Scientist: A tyrosine sits midway along a strand at this site, with a helix nearby. The target is an archaeal methyltransferase type 11 domain-containing protein, and the design is a 70-residue minibinder.

The target sequence is MPTTRVKRASGSNGKGKSKDSVRSLISSELSYLKKVQILLLGDSKIIAKLARYFYSNDSKARLTILSFGRKELLEAVDATSRFGGIRYAYSKDIYTGLPEGEFGLIVCHGTFDRIGNNKSISILKELYRILKPNGIVIIIGDSIDYLYKHYNKSNFSSCDMVEGKGLRYLKLVKVNDISLLPQ

The starting binder is MPRFRFNDDGSLTLTTDRGTVLRLTPDGRLSMSIPDDAPSNFWFPTDPPGRLSRREMRRRLLRYAEALEQ

Co-folded model of the target and the binder:
């Protein structure tokens, strides 16, 4: 069996639950990273809130927003371009053309809900390719139960379902390649 | 040859021969229209926030259009 388990997030204080939970999640994942390349995918309103958070915190993070359709690209640019310093990537295909090992953090909000299950594993494989070793993918949305069951068909070997009041998400980690043993 | 138009609201519009249309406001908001046959797998950076002069809007629009049409 793959090493899958359910982790329970610490209890929230019960106020501003979904917004505070996403912000808290991202802050905890970034607390130890410097000069992190961050990839954002998903609903333009959520992407704009995340972009504002990173802009306001001077995290030295560099943001890329990936869109899989022309309409999605136009909406993302309209929602976020005033923050400045954001890279916009557009792909008609599952292969993104983004550099291998580029990103320390990838956040997907609703992306997998829109694309459907039949392409989900292929997208996970592409996210694995562009993710740094020890990099993290956070997936938020209704499709996470399917991904949790089937992630082992991708290259990911680490996947945790995290639950707390008001927030369920998957956390996938690109574990170091152990095939290269120390001499 | 790309064509610029200064708009009444202070924004600047660039239209390219390939049909890309970009509009940039002095506060840095970008809107765009790209042709259906535009290349895929491209990316471009926007620039730091701040109030933009017409010269700076022009410079940024040219760079964005170049990236979108490669």
């Amino acid at each position: 069996m793959p090493t899958t388990r359910v982790k329970r997030a610490s209890g929230s204080n019960g106020k501003g639950k979904s917004k505070d939970s996403v912000r808290s999640l991202i802050s905890s994942e970034l607390s130890y990273l410097k000069k992190v390349q961050i990839l954002l995918l998903g609903d333009s309103k959520i992407i704009a809130k995340l972009a504002r958070y990173f802009y306001s915190n001077d995290s030295k993070a560099r943001l890329t927003i990936l869109s899989f359709g022309r309409k999605e690209l136009l909406e993302a640019v309209d929602a976020t371009s005033r923050f400045g310093g954001i890279r916009y990537a557009y792909s008609k295909d599952i292969y993104t053309g983004l550099p291998e090992g580029e990103f320390g953090l990838i956040v997907c909000h609703g992306t997998f809900d829109r694309i459907g299950n039949n392409k989900s594993i292929s997208i996970l494989k592409e996210l694995y390719r562009i993710l740094k070793p020890n990099g993290i993918v956070i997936i938020i949305g209704d499709s996470i139960d399917y991904l949790y069951k089937h992630y082992n068909k991708s290259n990911f070997s680490s996947c945790d379902m995290v639950e707390g009041k008001g927030l369920r998400y998957l956390k996938l980690v690109k574990v170091n390649d152990i095939s290269l043993l120390p001499q | 040859m790309p064509r610029f138009r200064f708009n009444d609201d202070g924004s600047l519009t660039l239209t390219t021969d390939r049909g890309t249309v970009l509009r940039l406001t002095p506060d840095g908001r970008l809107s765009m229209s790209i042709p259906d046959d535009a290349p895929s797998n491209f990316w471009f950076p926007t620039d730091p926030p701040g109030r933009l002069s017409r010269r700076e809007m022009r410079r940024r629009l040219l760079r964005y259009a170049e990236a979108l049409e490669q």

Colleague: That is the target's Tyr88, whose strand pairs with the binder's fifth strand. All structures and binding effects here are computed, and none is measured.

Scientist: What does proline in place of the binder's Met32 do?

Colleague: The design ranks lower. Met32, on the fourth strand, rests against Leu73, Leu74 and Val77 of the target's helix. With proline, no reliable complex emerges, perhaps because it reaches less far and disrupts the strand.

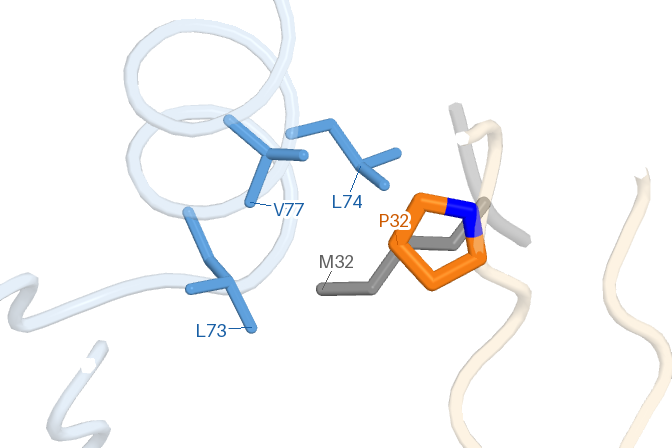
Proline in place of Met32 near target Leu73, Leu74 and Val77, with the old side chain gray, the new one orange and target residues blue. Only one of the repeated predictions is pictured each time, with dashes for its possible hydrogen bonds; the text follows the consensus of the predictions, so the two can differ.

Scientist: And serine in place of the binder's loop residue Thr46?

Colleague: Predicted affinity is essentially unchanged. Threonine only grazes the target's Gly85 and Ile86. Serine sits against Gly85 and hydrogen-bonds to its backbone, without evident benefit.

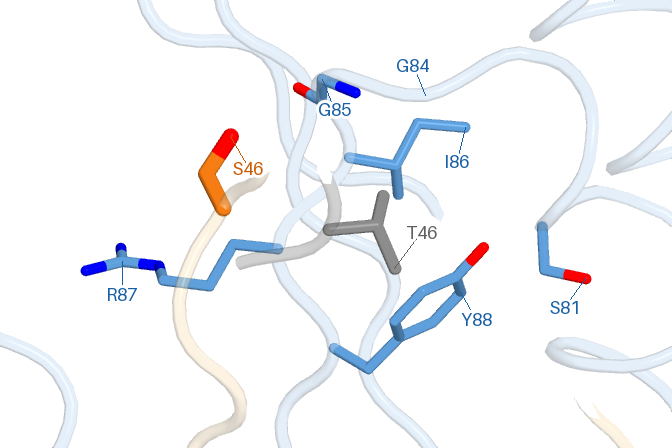
Serine in place of Thr46, with target Gly85, Ile86 and Tyr88.

Scientist: What about alanine in place of Phe44, on the binder's fifth strand?

Colleague: Predicted affinity falls. Phe44 pairs its backbone with the target's Tyr88 and lays its ring against that residue. The alanine version has no dependable placement, which suggests that the ring matters as well as the backbone.

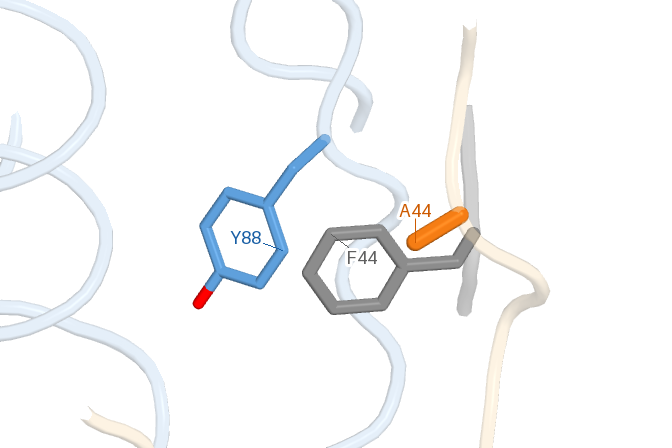
Alanine in place of Phe44, beside target Tyr88.

Scientist: How does glutamate in place of the binder's Leu30 fare?

Colleague: It ranks far lower. Leu30, on the fourth strand, covers the target's Val77 and hydrogen-bonds through its backbone to Ser81. Glutamate leaves the binding arrangement uncertain; burying a charge against valine is probably costly.

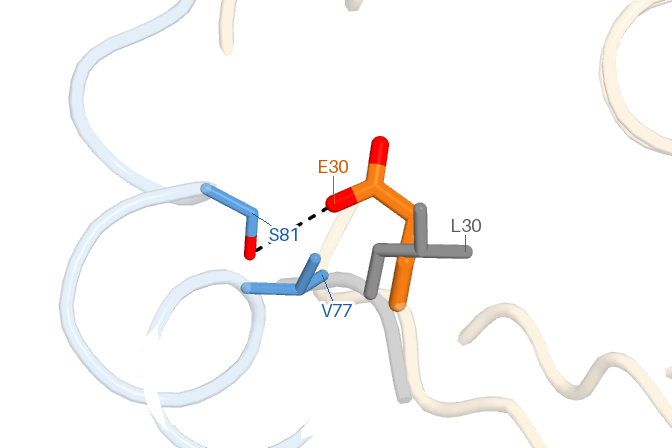
Glutamate in place of Leu30, with target Val77 and Ser81.

Scientist: Suppose the binder has leucine in place of Pro39, in a loop.

Colleague: The ranking hardly moves. Proline only brushes the target's Tyr90, while leucine reaches Arg70, Leu73 and Tyr90. However, the binder's Ile34 stops resting against Arg70 and its Ser40 against Lys92, so gains and losses may cancel.

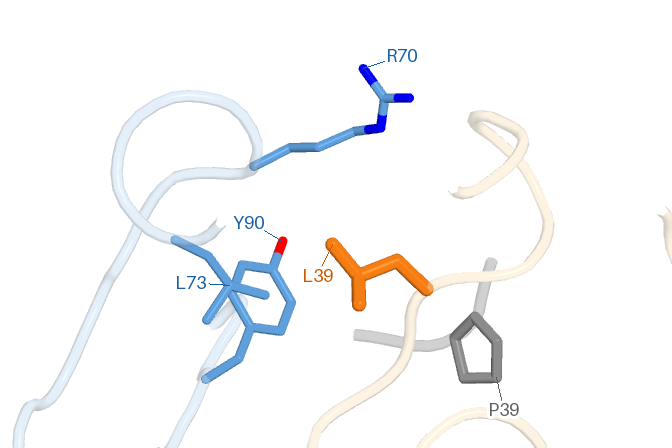
Leucine in place of Pro39 near target Arg70, Leu73 and Tyr90, with the old binder laid onto the new pose.

Scientist: What happens with tyrosine in place of the binder's Phe44?

Colleague: Predicted affinity falls sharply. Phenylalanine's fit against the target's Tyr88 gives way to an unresolved complex. Tyrosine adds only a hydroxyl, so I infer that the spot lacks room or a hydrogen-bond partner for it.

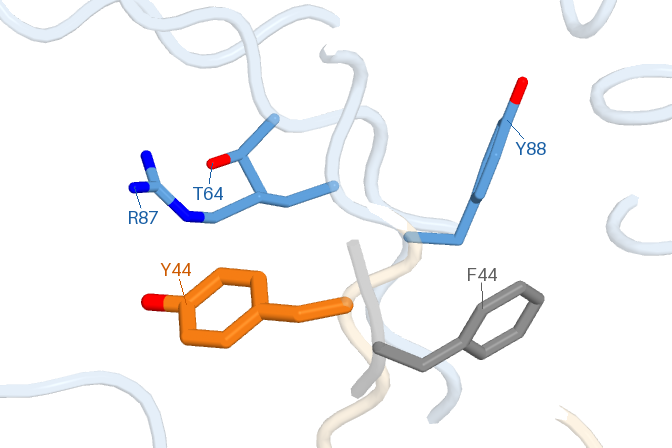
Tyrosine in place of Phe44, with target Thr64, Arg87 and Tyr88.

Scientist: And glutamate in place of Pro45, further along that binder strand?

Colleague: Predicted affinity rises greatly, and this becomes the working design. Proline scarcely meets the target's Ile86, whereas glutamate lies along Arg87 and forms a salt bridge with Arg62. The binder's Ser40 and Thr46 also gain backbone hydrogen bonds to Lys92 and Gly85. Removing proline may ease strand pairing, so charge need not be the whole explanation.

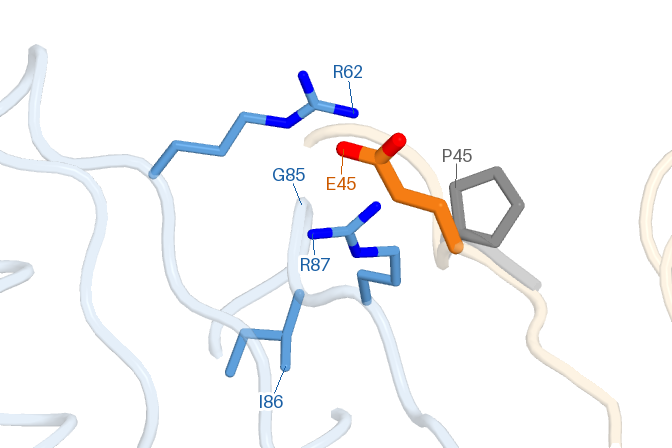
Glutamate in place of Pro45 near target Arg62 and Arg87, with the old binder laid onto the new pose.

Scientist: What about glutamate in place of the binder's loop residue Asp36?

Colleague: It ranks about level with the working design. Aspartate forms a salt bridge with the target's Arg70 and a backbone hydrogen bond to Lys92. Glutamate trades these for a backbone hydrogen bond to Arg70, so that salt bridge seems dispensable.

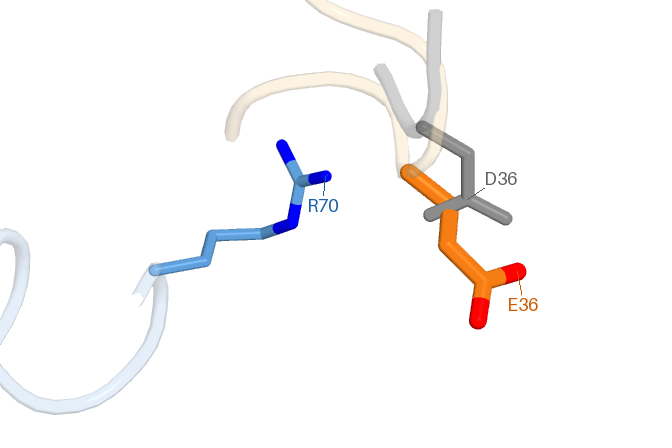
Glutamate in place of Asp36, beside target Arg70.

Scientist: How does leucine in place of the binder's Met32 compare?

Colleague: Predicted affinity is higher, and the substitution is kept. Both residues touch the target's Leu73, Leu74 and Val77, so the contacts alone don't explain it. Leucine is less flexible and may fit this hydrophobic patch more snugly.

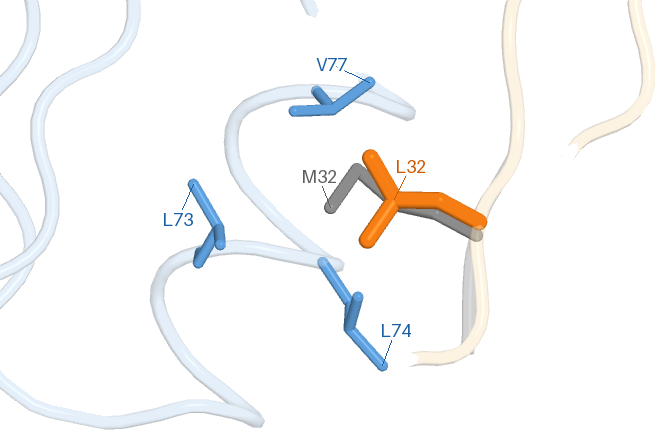
Leucine in place of Met32, against target Leu73, Leu74 and Val77.

Scientist: Take phenylalanine in place of the binder's Leu30, together with methionine in place of Phe44.

Colleague: That design ranks far lower. Phe30 still covers the target's Val77 and also presses on Ser81, but the binder's Leu32 loses Val77. Met44 keeps the backbone pairing with Tyr88 without resting against it. Crowding at the helix or loss of the ring at 44 could each be responsible.

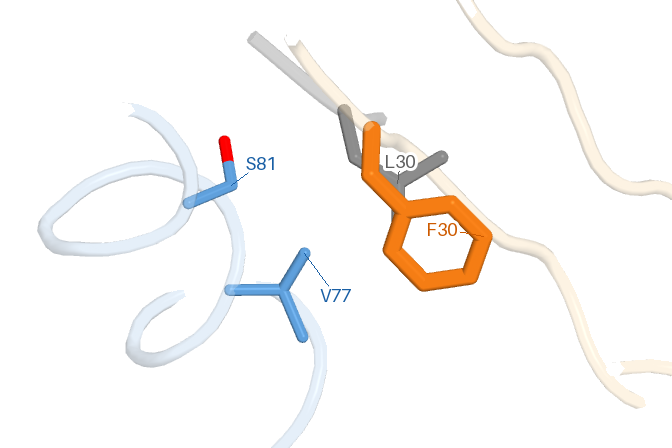
Phenylalanine in place of Leu30, with target Val77 and Ser81.

Scientist: And glutamate in place of Gly28, on the binder's fourth strand?

Colleague: Predicted affinity is much lower. Glycine just skims the target's Ser81 and Arg82, and glutamate adds only a faint touch of Gly84. That doesn't account for the fall; possibly the binder's fold needs a backbone shape that glycine adopts easily.

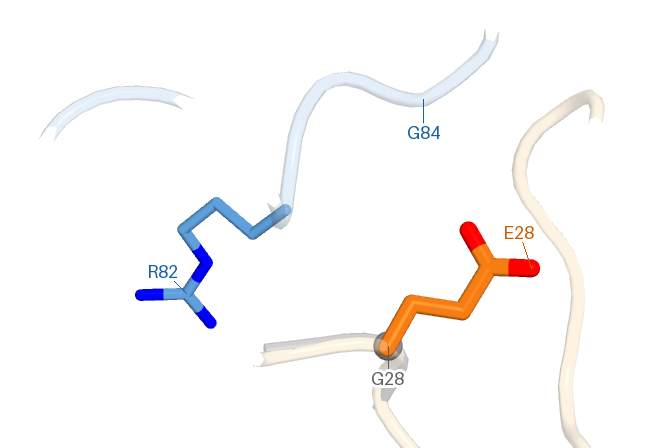
Glutamate in place of Gly28, near target Arg82 and Gly84.

Scientist: What of leucine in place of the binder's Ile34, with arginine in place of Glu45?

Colleague: The two designs rank about equally. In its loop, Leu34 keeps a backbone hydrogen bond to the target's Arg70 but no longer leans on it. Arg45 brings positive charge close to Arg62 and Arg87, yet lies against Arg87 and Gly85 and hydrogen-bonds to the glycine's backbone. Position 45 apparently need not be acidic, though the pairing could mask a cost. Neither substitution is kept.

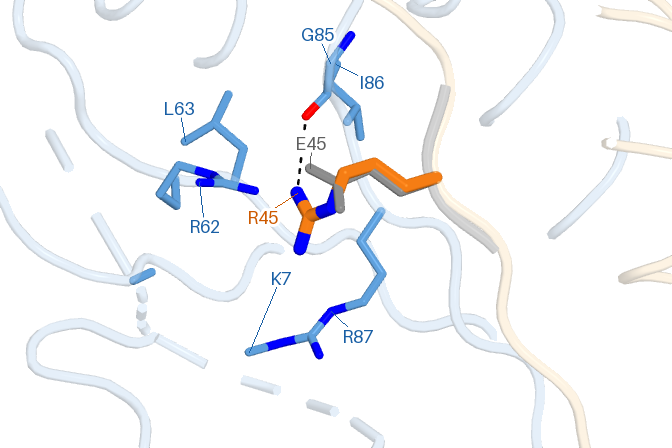
Arginine in place of Glu45, with target Arg62, Gly85 and Arg87.

Scientist: How about arginine in place of Asn41 and valine in place of Trp43, both on the binder's fifth strand?

Colleague: Predicted affinity rises, and both join the working design. Asparagine rests against the target's Ser91. Arginine also reaches Tyr95 and Thr96, forms a salt bridge with Asp93 and hydrogen-bonds to the Tyr95 backbone. Valine, which suits strands, keeps tryptophan's contacts with Arg87 and Ala89 but gives up Gly97 and Leu98. Either substitution, or both, could supply the gain.

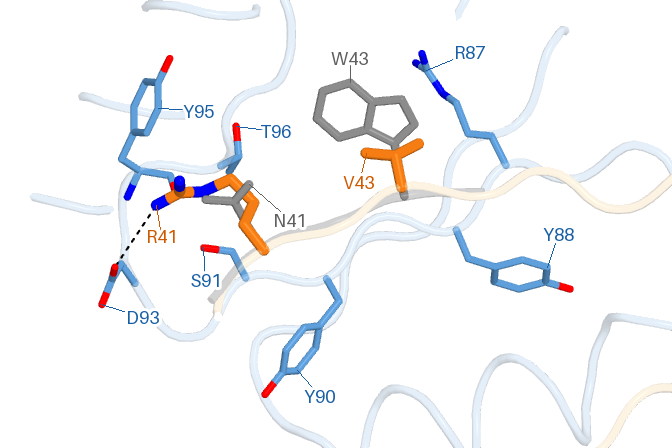
Arginine in place of Asn41 and valine in place of Trp43, with target Arg87, Ser91, Asp93, Tyr95 and Thr96.

Scientist: What does leucine in place of the binder's Thr46 do?

Colleague: Predicted affinity holds steady, so threonine stays. Both pair their backbone with the target's Gly85 and Ile86 and touch Tyr88. Leucine exchanges the hydroxyl's hydrogen bonds for contact with Ser81 and Gly84, seemingly an even trade.

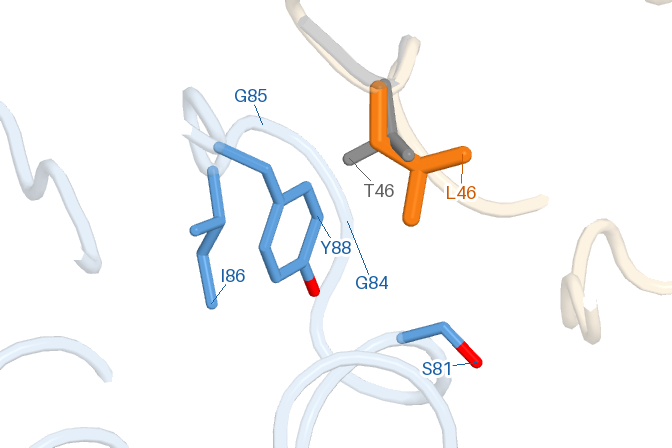
Leucine in place of Thr46, with target Ser81, Gly84, Gly85, Ile86 and Tyr88.

Scientist: And isoleucine in place of the binder's Phe44, with tyrosine in place of Glu45?

Colleague: This ranks lower. Ile44 keeps only its backbone pairing with the target's Tyr88. Tyr45 lies along Arg87 without the salt bridge to Arg62, and the binder's Thr46 loses its backbone pairing with Gly85. The effects can't be separated, though the result fits the earlier losses without Phe44.

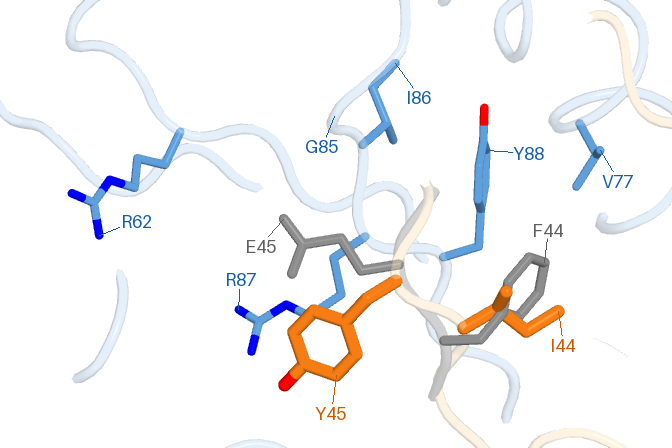
Tyrosine in place of Glu45 and isoleucine in place of Phe44, with target Arg62, Arg87 and Tyr88.

Scientist: Consider glutamate in place of the binder's Asp27, with alanine in place of Leu32.

Colleague: Predicted affinity falls. The loop residue Asp27 hardly reaches the target's Arg82, and glutamate finds no lasting partner. Alanine gives up leucine's hold on Leu73, Leu74 and Val77, only glancing off Leu74. That exposed patch is the likelier cause, though it isn't isolated.

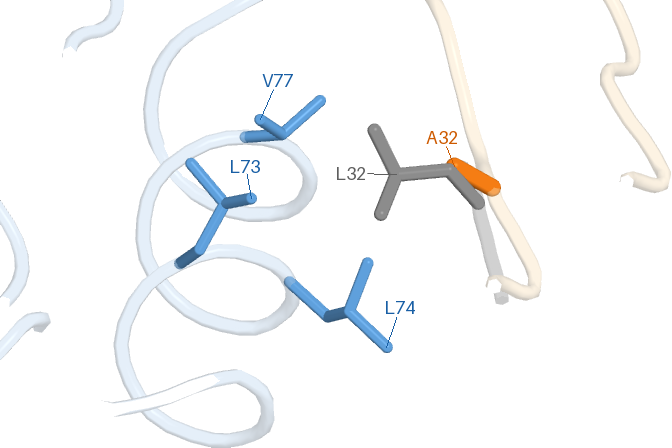
Alanine in place of Leu32, with target Leu73, Leu74 and Val77.

Scientist: What about glutamate in place of the binder's Asp36, plus isoleucine in place of Val43?

Colleague: The ranking stays about the same. Glu36 keeps its contact with the target's Arg70 and its backbone hydrogen bond to Lys92, but loses the Arg70 salt bridge. Isoleucine meets Arg87 and Ala89 just as valine does. Neither is carried forward.

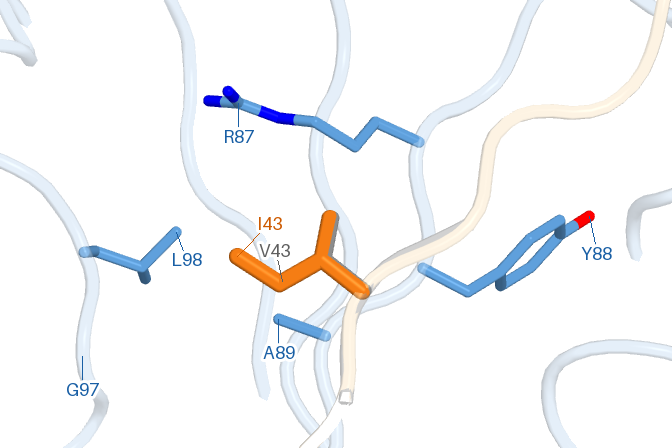
Isoleucine in place of Val43, with target Arg87 and Ala89.

Scientist: Which design comes out best overall?

Colleague: The one with Leu32, Arg41, Val43 and Glu45. It ranks far higher than the start, and its interface is predicted with confidence.

Its sequence is MPRFRFNDDGSLTLTTDRGTVLRLTPDGRLSLSIPDDAPSRFVFETDPPGRLSRREMRRRLLRYAEALEQ

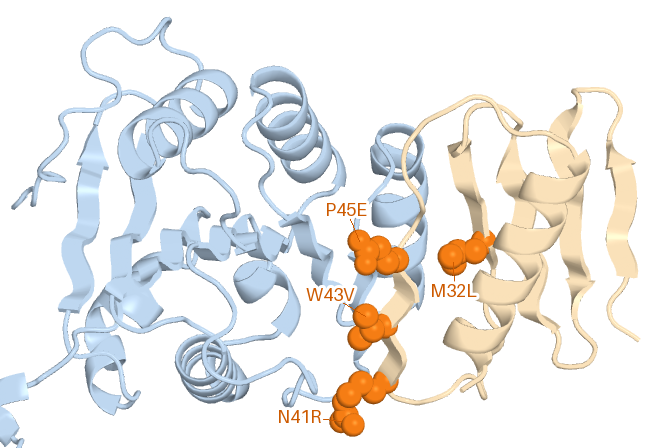
The final complex, with the target pale blue, the binder pale orange and side chains that differ from the start as orange spheres.

Scientist: So what does this target want from a binder?

Colleague: The predictions favor a strand paired along the target's Tyr88 and Tyr90, with the binder's Phe42 against Leu73 and Tyr90 and its Phe44 against Tyr88. Beside that, they favor medium-sized aliphatic side chains, Leu30 and Leu32, over the helix patch of Leu73, Leu74 and Val77.

At binder position 45, they favor a long side chain along the target's Arg87 over proline, with glutamate also reaching Arg62. Arg41, facing the target's Asp93, and Val43 are favored as a pair. Positions 36, 39 and 46 appear tolerant, and extra contacts there bring no predicted gain. The predictions argue against glutamate at 28 or 30, proline and probably alanine at 32, and replacing Phe44, even with tyrosine.